The target was the PqqD family peptide modification chaperone from Actinomycetes.

Target sequence: MRLRDGVHAILTDTAGALLDERSGRWTHLSGTAAVALRLLLSTEERRQAIEEFAGRFAVPREQAEQDLLAVERGLTDRGLLAAPRRRGRRWWR

Starting minibinder sequence: SISLERLKEILEKLEDIYENNIDDEDFDWEKYEFIDDDGEFNASTLKAIIEVLKEYIEEQEEEEQ

Backbone model:
């Protein structure tokens, strides 16, 4: 998972903020959402991020997965995430 | 990425917006496009963002010490 170019994450131990330079908008993140975002950005595998989040907040793995999915959905809905970056070629081009 | 000096400039501007308008009940907070998780903006959302920037900047300056 990656943020879109021009989106900056400002993360502390207790909270976070996202600046979208394209729109000028700021999004505030609660402490749990900020931790989730940091794990999603820094961890190569989603499963590892889920396990670390679950351990930090002492919640079942299934709850941690739902919490991480909710953060990703919120970022997607706000247009803050980059497209998956692998595609050098389209299926029909 | 955004530099620490750029962040300090942004923080100053956000603090000016907050302090100049916190007591103005007619102030249109949506004009400045500071949005919380629900897509609404209010003075406490801006205050929360300001506190994040202050904490982040303090942490970065301590790492440079």
């Amino acid at each position: 998972m990656r943020l879109r170019d021009g989106v900056h994450a400002i993360l502390t131990d207790t909270a976070g903020a996202l600046l979208d330079e394209r729109s000028g908008r700021w999004t505030h993140l609660s402490g749990t959402a900020a931790v989730a975002l940091r794990l999603l950005l820094s961890t190569e595998e989603r499963r590892q991020a889920i396990e670390e989040f679950a351990g930090r907040f002492a919640v079942p793995r299934e709850q941690a997965e739902q919490d991480l999915l909710a953060v990703e959905r919120g970022l997607t809905d706000r247009g803050l995430l980059a497209a998956p970056r692998r595609r050098g070629r389209r299926w029909w081009r | 990425s955004i530099s620490l000096e750029r962040l300090k400039e942004i923080l100053e501007k956000l603090e000016d917006i907050y302090e100049n308008n916190i007591d103005d009940e007619d102030f249109d907070w949506e004009k400045y496009e500071f949005i919380d998780d629900d897509g609404e903006f209010n003075a406490s959302t801006l205050k929360a963002i300001i506190e994040v920037l202050k904490e982040y900047i303090e942490e970065q300056e301590e790492e440079e010490q």

All structures and binding outcomes described here were predicted by computation, and none was measured.

## Variant 1: D37S

D37S scored about level with the starting design, which remained the parent sequence. In a binder loop, D37 had only grazed target H28, L29 and R78, and the serine made no lasting contact at all. The aspartate had apparently contributed little.

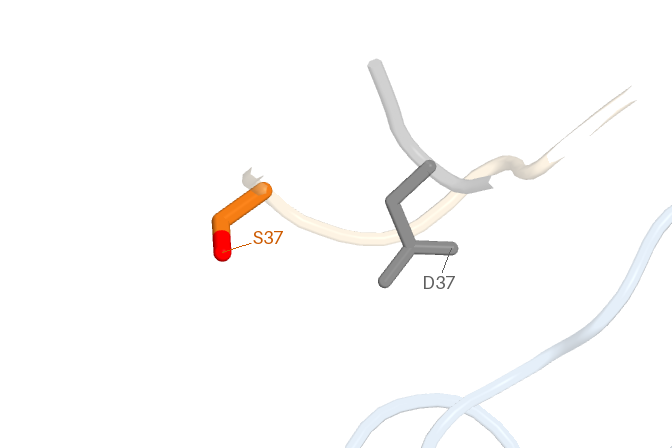
D37S, with the old side chain in gray and the new in orange; target residues, blue in the close-ups, are too distant to appear here. Dashes in these pictures mark polar contacts in a single prediction; the text follows the consensus of the predictions, so the two can differ.

## Variant 2: G39F/L53H

G39F/L53H came out far behind in the prediction and was discarded. In the parent sequence, loop residue G39 brushed target R78, while L53 in helix 2 rested against target I10 and W26. The variant could not be placed reliably on the target. A polar histidine may have suited that hydrophobic patch poorly, or the loop may have needed the flexibility of glycine, but the two effects could not be separated.

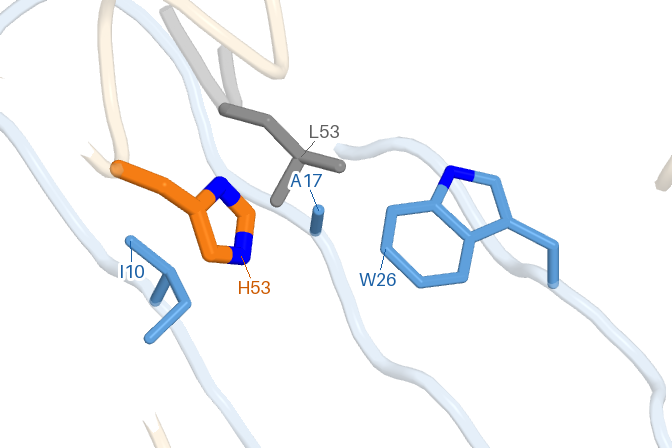
L53H with target I10, A17 and W26.

## Variant 3: Y32F

Y32F was predicted to boost binding and was carried forward. On the binder's strand, Y32 had only skimmed target G24, whereas F32 lay against target W26. Removing the hydroxyl probably let the ring settle beside the indole. Binder K31 also gained a hydrogen bond to the backbone of target S23, and binder E33 traded its salt bridge with target R25 for packing against T27 and R78.

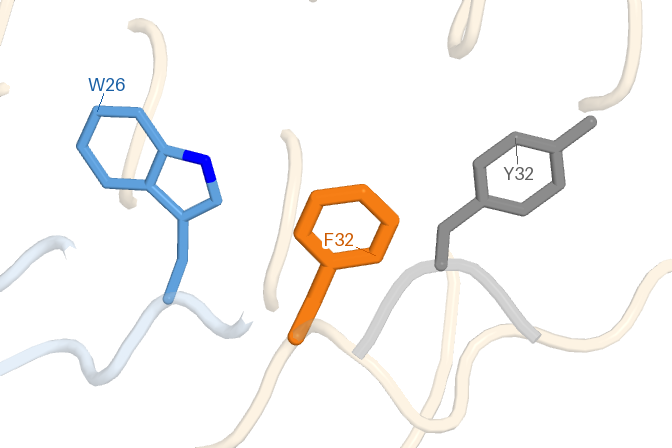
Y32F with target W26, the old binder overlaid on the new pose.

## Variant 4: D36R/D38E

The loop edits D36R/D38E scored far below the parent sequence and were dropped. Binder D36 had lightly touched target S30, and D38 had formed a salt bridge with target R78. Neither replacement held a contact, and binder E33 came away from target T27. Glutamate kept the charge at 38 but perhaps misplaced it, while an added arginine may have been unwelcome near R78. Either edit could have been responsible.

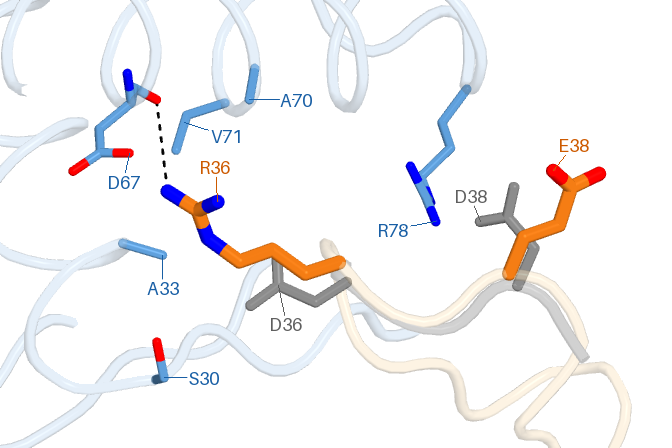
D36R/D38E with target S30, A33, D67, A70, V71 and R78.

## Variant 5: I35F

With I35F, the design came out ahead in the prediction and became the parent sequence. Loop residue I35 already sat against target T27, L29, G74 and L75, with its backbone hydrogen-bonded to H28 and R78. Phenylalanine kept all of this and extended the packing to target A33, V71 and R78. The larger ring seemed to fill the mostly hydrophobic pocket between the target's strand and helices more completely. Nearby, binder D36 gained a hydrogen bond to target S30, while the backbone of binder F34 lost one to R78.

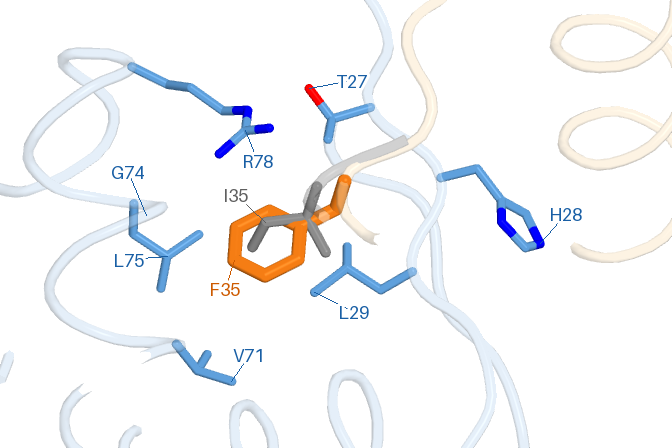
I35F with target T27, H28, L29, V71, G74, L75 and R78.

## Variant 6: F35V

F35V was predicted to destabilize the complex severely, so F35 stayed. Valine lost the pocket contacts and paired its backbone with target W26 and H28. Binder K31 and F32 let go of W26, binder F34 moved onto it, and binder E33 lost its backbone bond to H28. This suggested that the strand had slipped along the target, perhaps because valine was too small to anchor it.

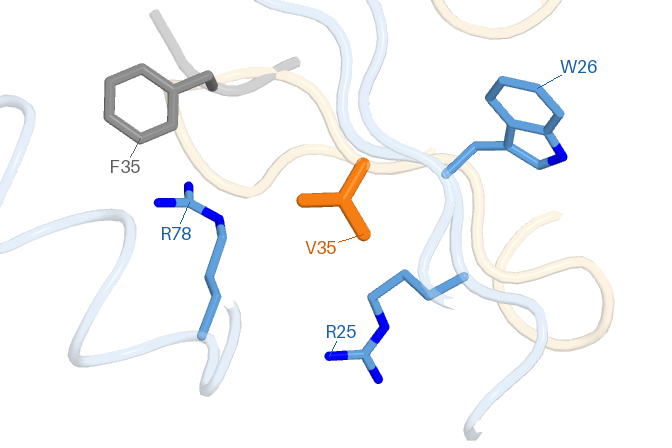
F35V with target R25, W26 and R78, the old binder overlaid on the new pose.

## Variant 7: E55L

E55L, in helix 2, was inferior by the score and was not kept. Both side chains leaned on target T12, so the local contacts did not explain the result. Farther away, binder F35 lost touch with target A33, and binder D38 lost its salt bridge with target R78, possibly reflecting a small shift in the pose.

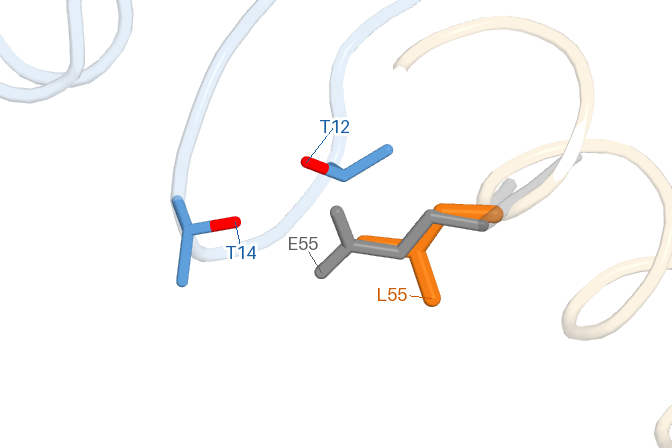
E55L with target T12 and T14.

## Variant 8: E33Y/V52N

The prediction put E33Y/V52N far behind the parent sequence, and both edits were set aside. Binder E33 had paired its backbone with target W26 and H28 and formed salt bridges with R25 and R78. Binder V52, in helix 2, had fitted against target G16 and A17. No trustworthy pose emerged for the variant. Removing an acid between arginines and putting an amide on a close-packed surface were both plausible causes.

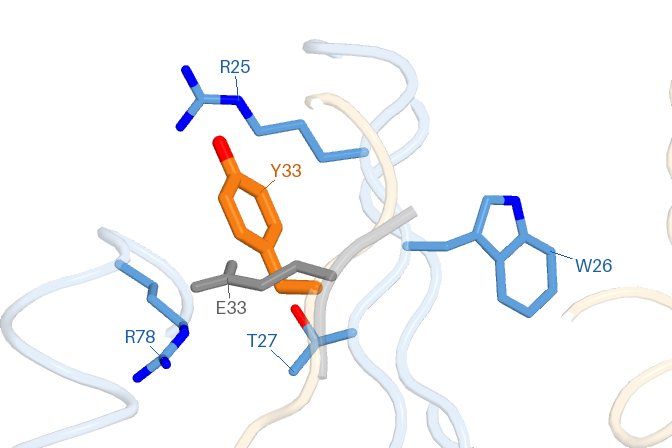
E33Y with target R25, W26, T27 and R78.

## Variant 9: F35Y

F35Y scored below the parent sequence, which was retained. Like valine, tyrosine made backbone hydrogen bonds with target W26 and H28 but none of phenylalanine's pocket contacts. Binder D36 also lost its bond to target S30. An aromatic ring alone was evidently not enough, and the pocket may have offered neither room nor a partner for the hydroxyl.

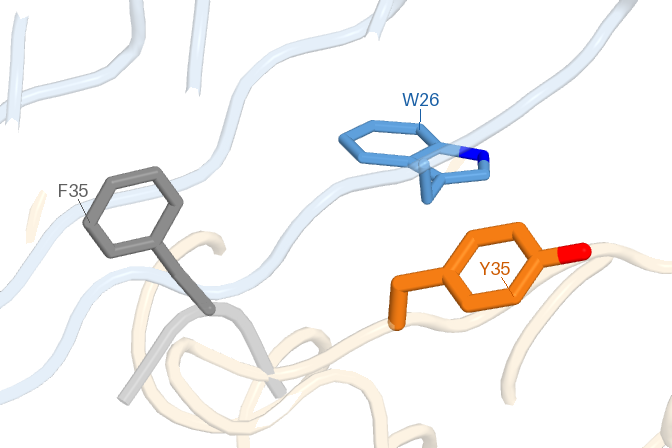
F35Y with target W26, the old binder overlaid on the new pose.

## Variant 10: E59D

Predicted binding was essentially unchanged by E59D, and the edit was not adopted. In helix 2, E59 lay near the like-charged target D13, while the shorter aspartate had no persistent contact. Any repulsion it relieved was probably minor.

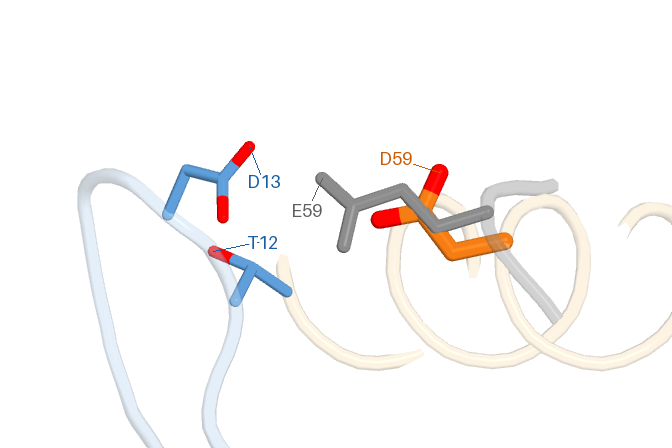
E59D with target T12 and D13.

## Variant 11: F34D/D36E

F34D/D36E was superior by the score, and both edits entered the parent sequence. On the binder's strand, F34 had rested against target H28, and D34 hydrogen-bonded to it instead. In the following loop, E36 kept the hydrogen bond that D36 had made to target S30, added one to that residue's backbone and reached target A33. A carboxylate can suit an imidazole, and glutamate's extra methylene offered more reach, but neither edit was tested alone.

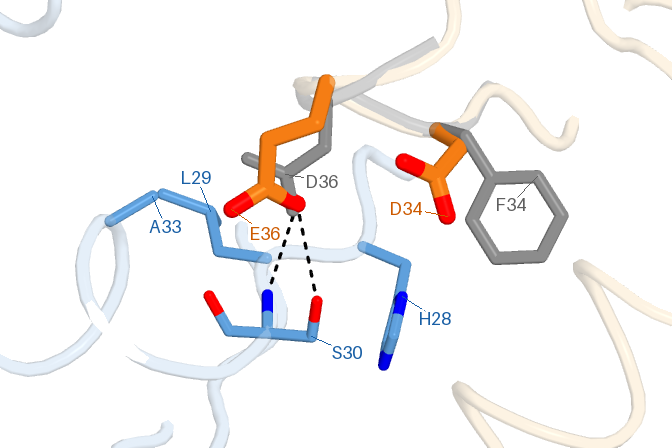
F34D/D36E with target H28, L29, S30 and A33.

## Variant 12: V52S

V52S was predicted to diminish binding, and valine was kept. V52 had covered target A15, G16 and A17, whereas serine held only G16 and hydrogen-bonded to target H28. Binder D34 lost its own bond to H28, and binder E33 and L53 left target T27 and W26, respectively, although binder E59 gained contact with target T12. The small target residues seemed to form a shallow surface better served by a nonpolar side chain.

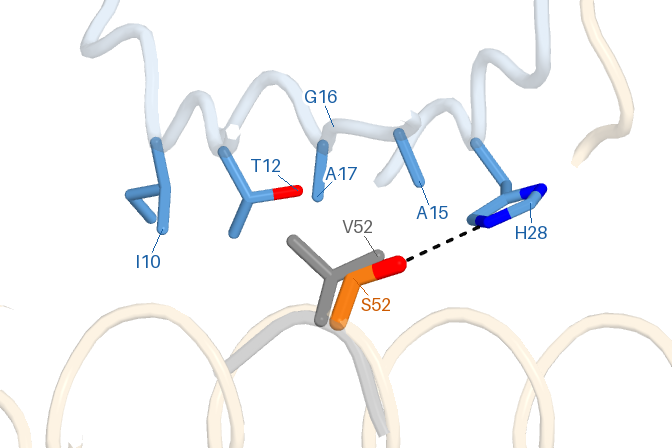
V52S with target I10, T12, A15, G16, A17 and H28.

## Variant 13: E33D

E33D came out roughly even with the parent sequence, so E33 remained. Aspartate preserved the backbone pairing with target W26 and H28, the contact with T27 and the salt bridge with R78, and it also touched R25. Binder E36 gained packing against target S30, while binder D34 lost its bond to H28. Either acid appeared able to serve at this strand position.

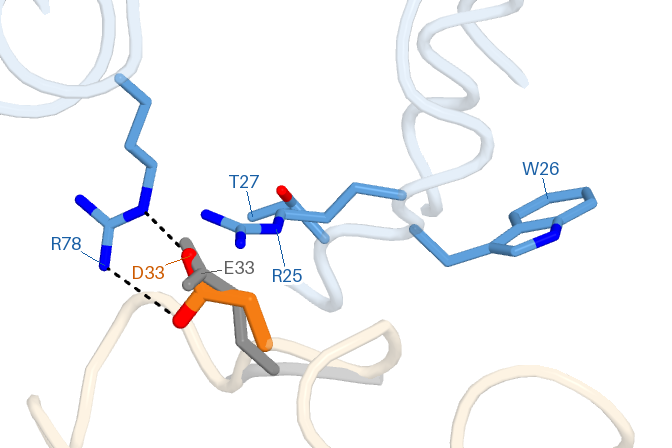
E33D with target R25, W26, T27 and R78.

## Variant 14: E12A/E30S

E12A/E30S made no clear difference to the prediction and was not carried forward. Binder position 12, in helix 1, had no regular target partner with either residue. Loop residue E30 had hydrogen-bonded through its backbone to target R25, which the serine merely brushed. That bond seemed dispensable, as did the lost packing of binder E33 against target T27 and of binder E36 against target A33.

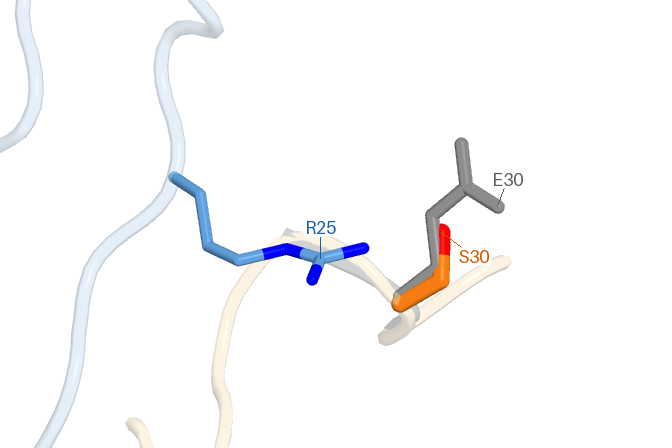
E30S with target R25.

## Variant 15: A43P

A43P scored on a par with the parent sequence, which stood. Neither residue engaged the target from this site in helix 2, though binder E33 lost contact with target T27. Proline often disrupts helices and may have been tolerated because it fell near the start of this one.

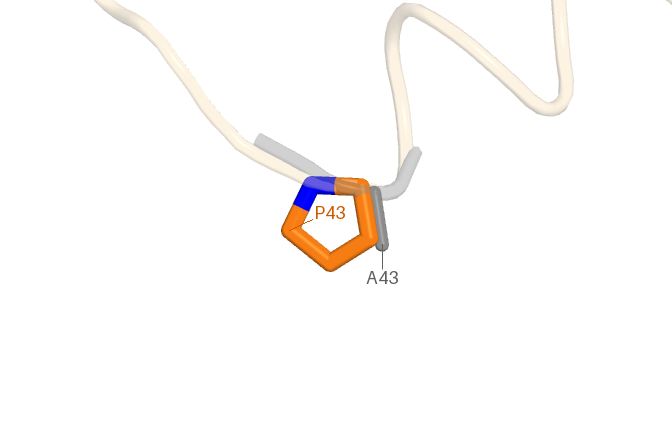
A43P, with no target residue near enough to draw.

## Variant 16: K13E/E63K

The charge reversals K13E/E63K were neutral by the score and were left out. Binder positions 13, in helix 1, and 63, in helix 2, made no sustained target contact before or after, which probably explained the tolerance. Binder E33 again parted from target T27 without evident cost.

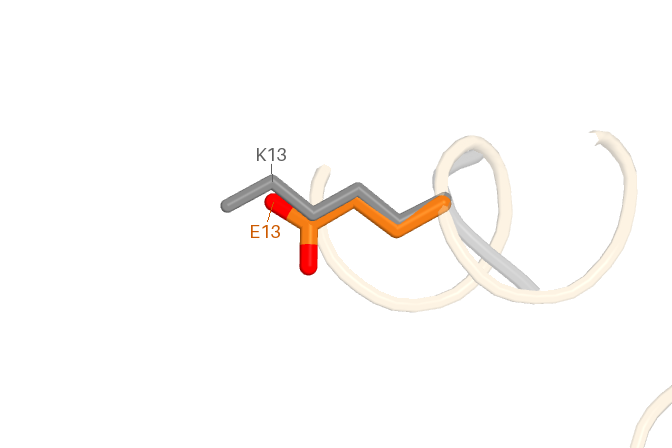
K13E, with no target residue within drawing range.

## Variant 17: K31N

K31N was predicted neither to stabilize nor to destabilize the complex appreciably, and K31 was retained. Asparagine at this loop position lost the hydrogen bond to the backbone of target S23 but kept the backbone pairing with target W26, which needs no particular side chain. Contact between binder E33 and target T27 also lapsed. The S23 bond appeared to matter little.

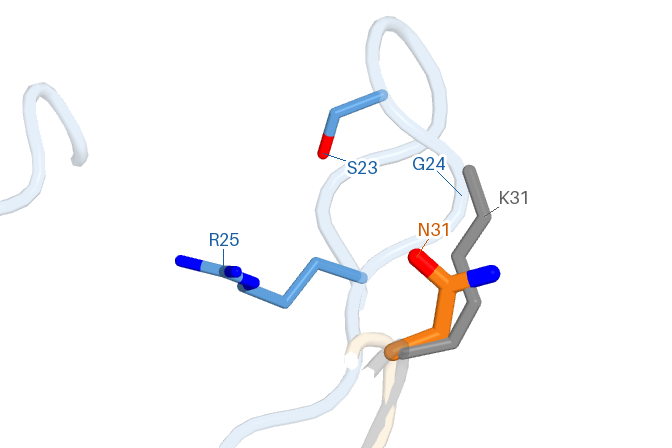
K31N with target S23, G24 and R25.

## The final design

The best design was variant 11, which carried Y32F/F34D/I35F/D36E and came out far ahead of the starting design in the prediction.

Final sequence: SISLERLKEILEKLEDIYENNIDDEDFDWEKFEDFEDDGEFNASTLKAIIEVLKEYIEEQEEEEQ

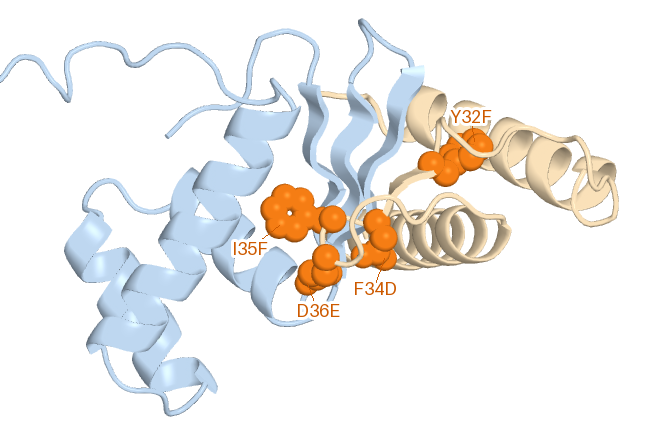
The final complex, with the target in pale blue, the binder in pale orange and the side chains changed from the start as orange spheres.

## What the target wanted from a binder

The predictions favored a binder whose backbone paired with target W26 and H28 through positions 31, 33 and 35, with phenylalanine at 35 filling the pocket lined by target T27, L29, A33, V71, G74, L75 and R78. Isoleucine served less well there, and valine and tyrosine lost the pocket. At binder position 32, phenylalanine was preferred to tyrosine and joined binder I10, L14, I49 and L53 around target W26.

Acidic side chains were favored around this core: glutamate or aspartate at 33 and aspartate at 38 faced target R78, while D34 and E36, supported only as a pair, bonded to target H28 and S30. On helix 2, nonpolar V52 was preferred to serine against target A15, G16 and A17.

The predictions argued against leucine at 55, and strongly against the pairs G39F/L53H, D36R/D38E and E33Y/V52N, while edits at 12, 13, 30, 31, 37, 43, 59 and 63 changed little. Overall, they favored keeping the hydrophobic contacts snug and free of polar groups, with negative charge beside target R78.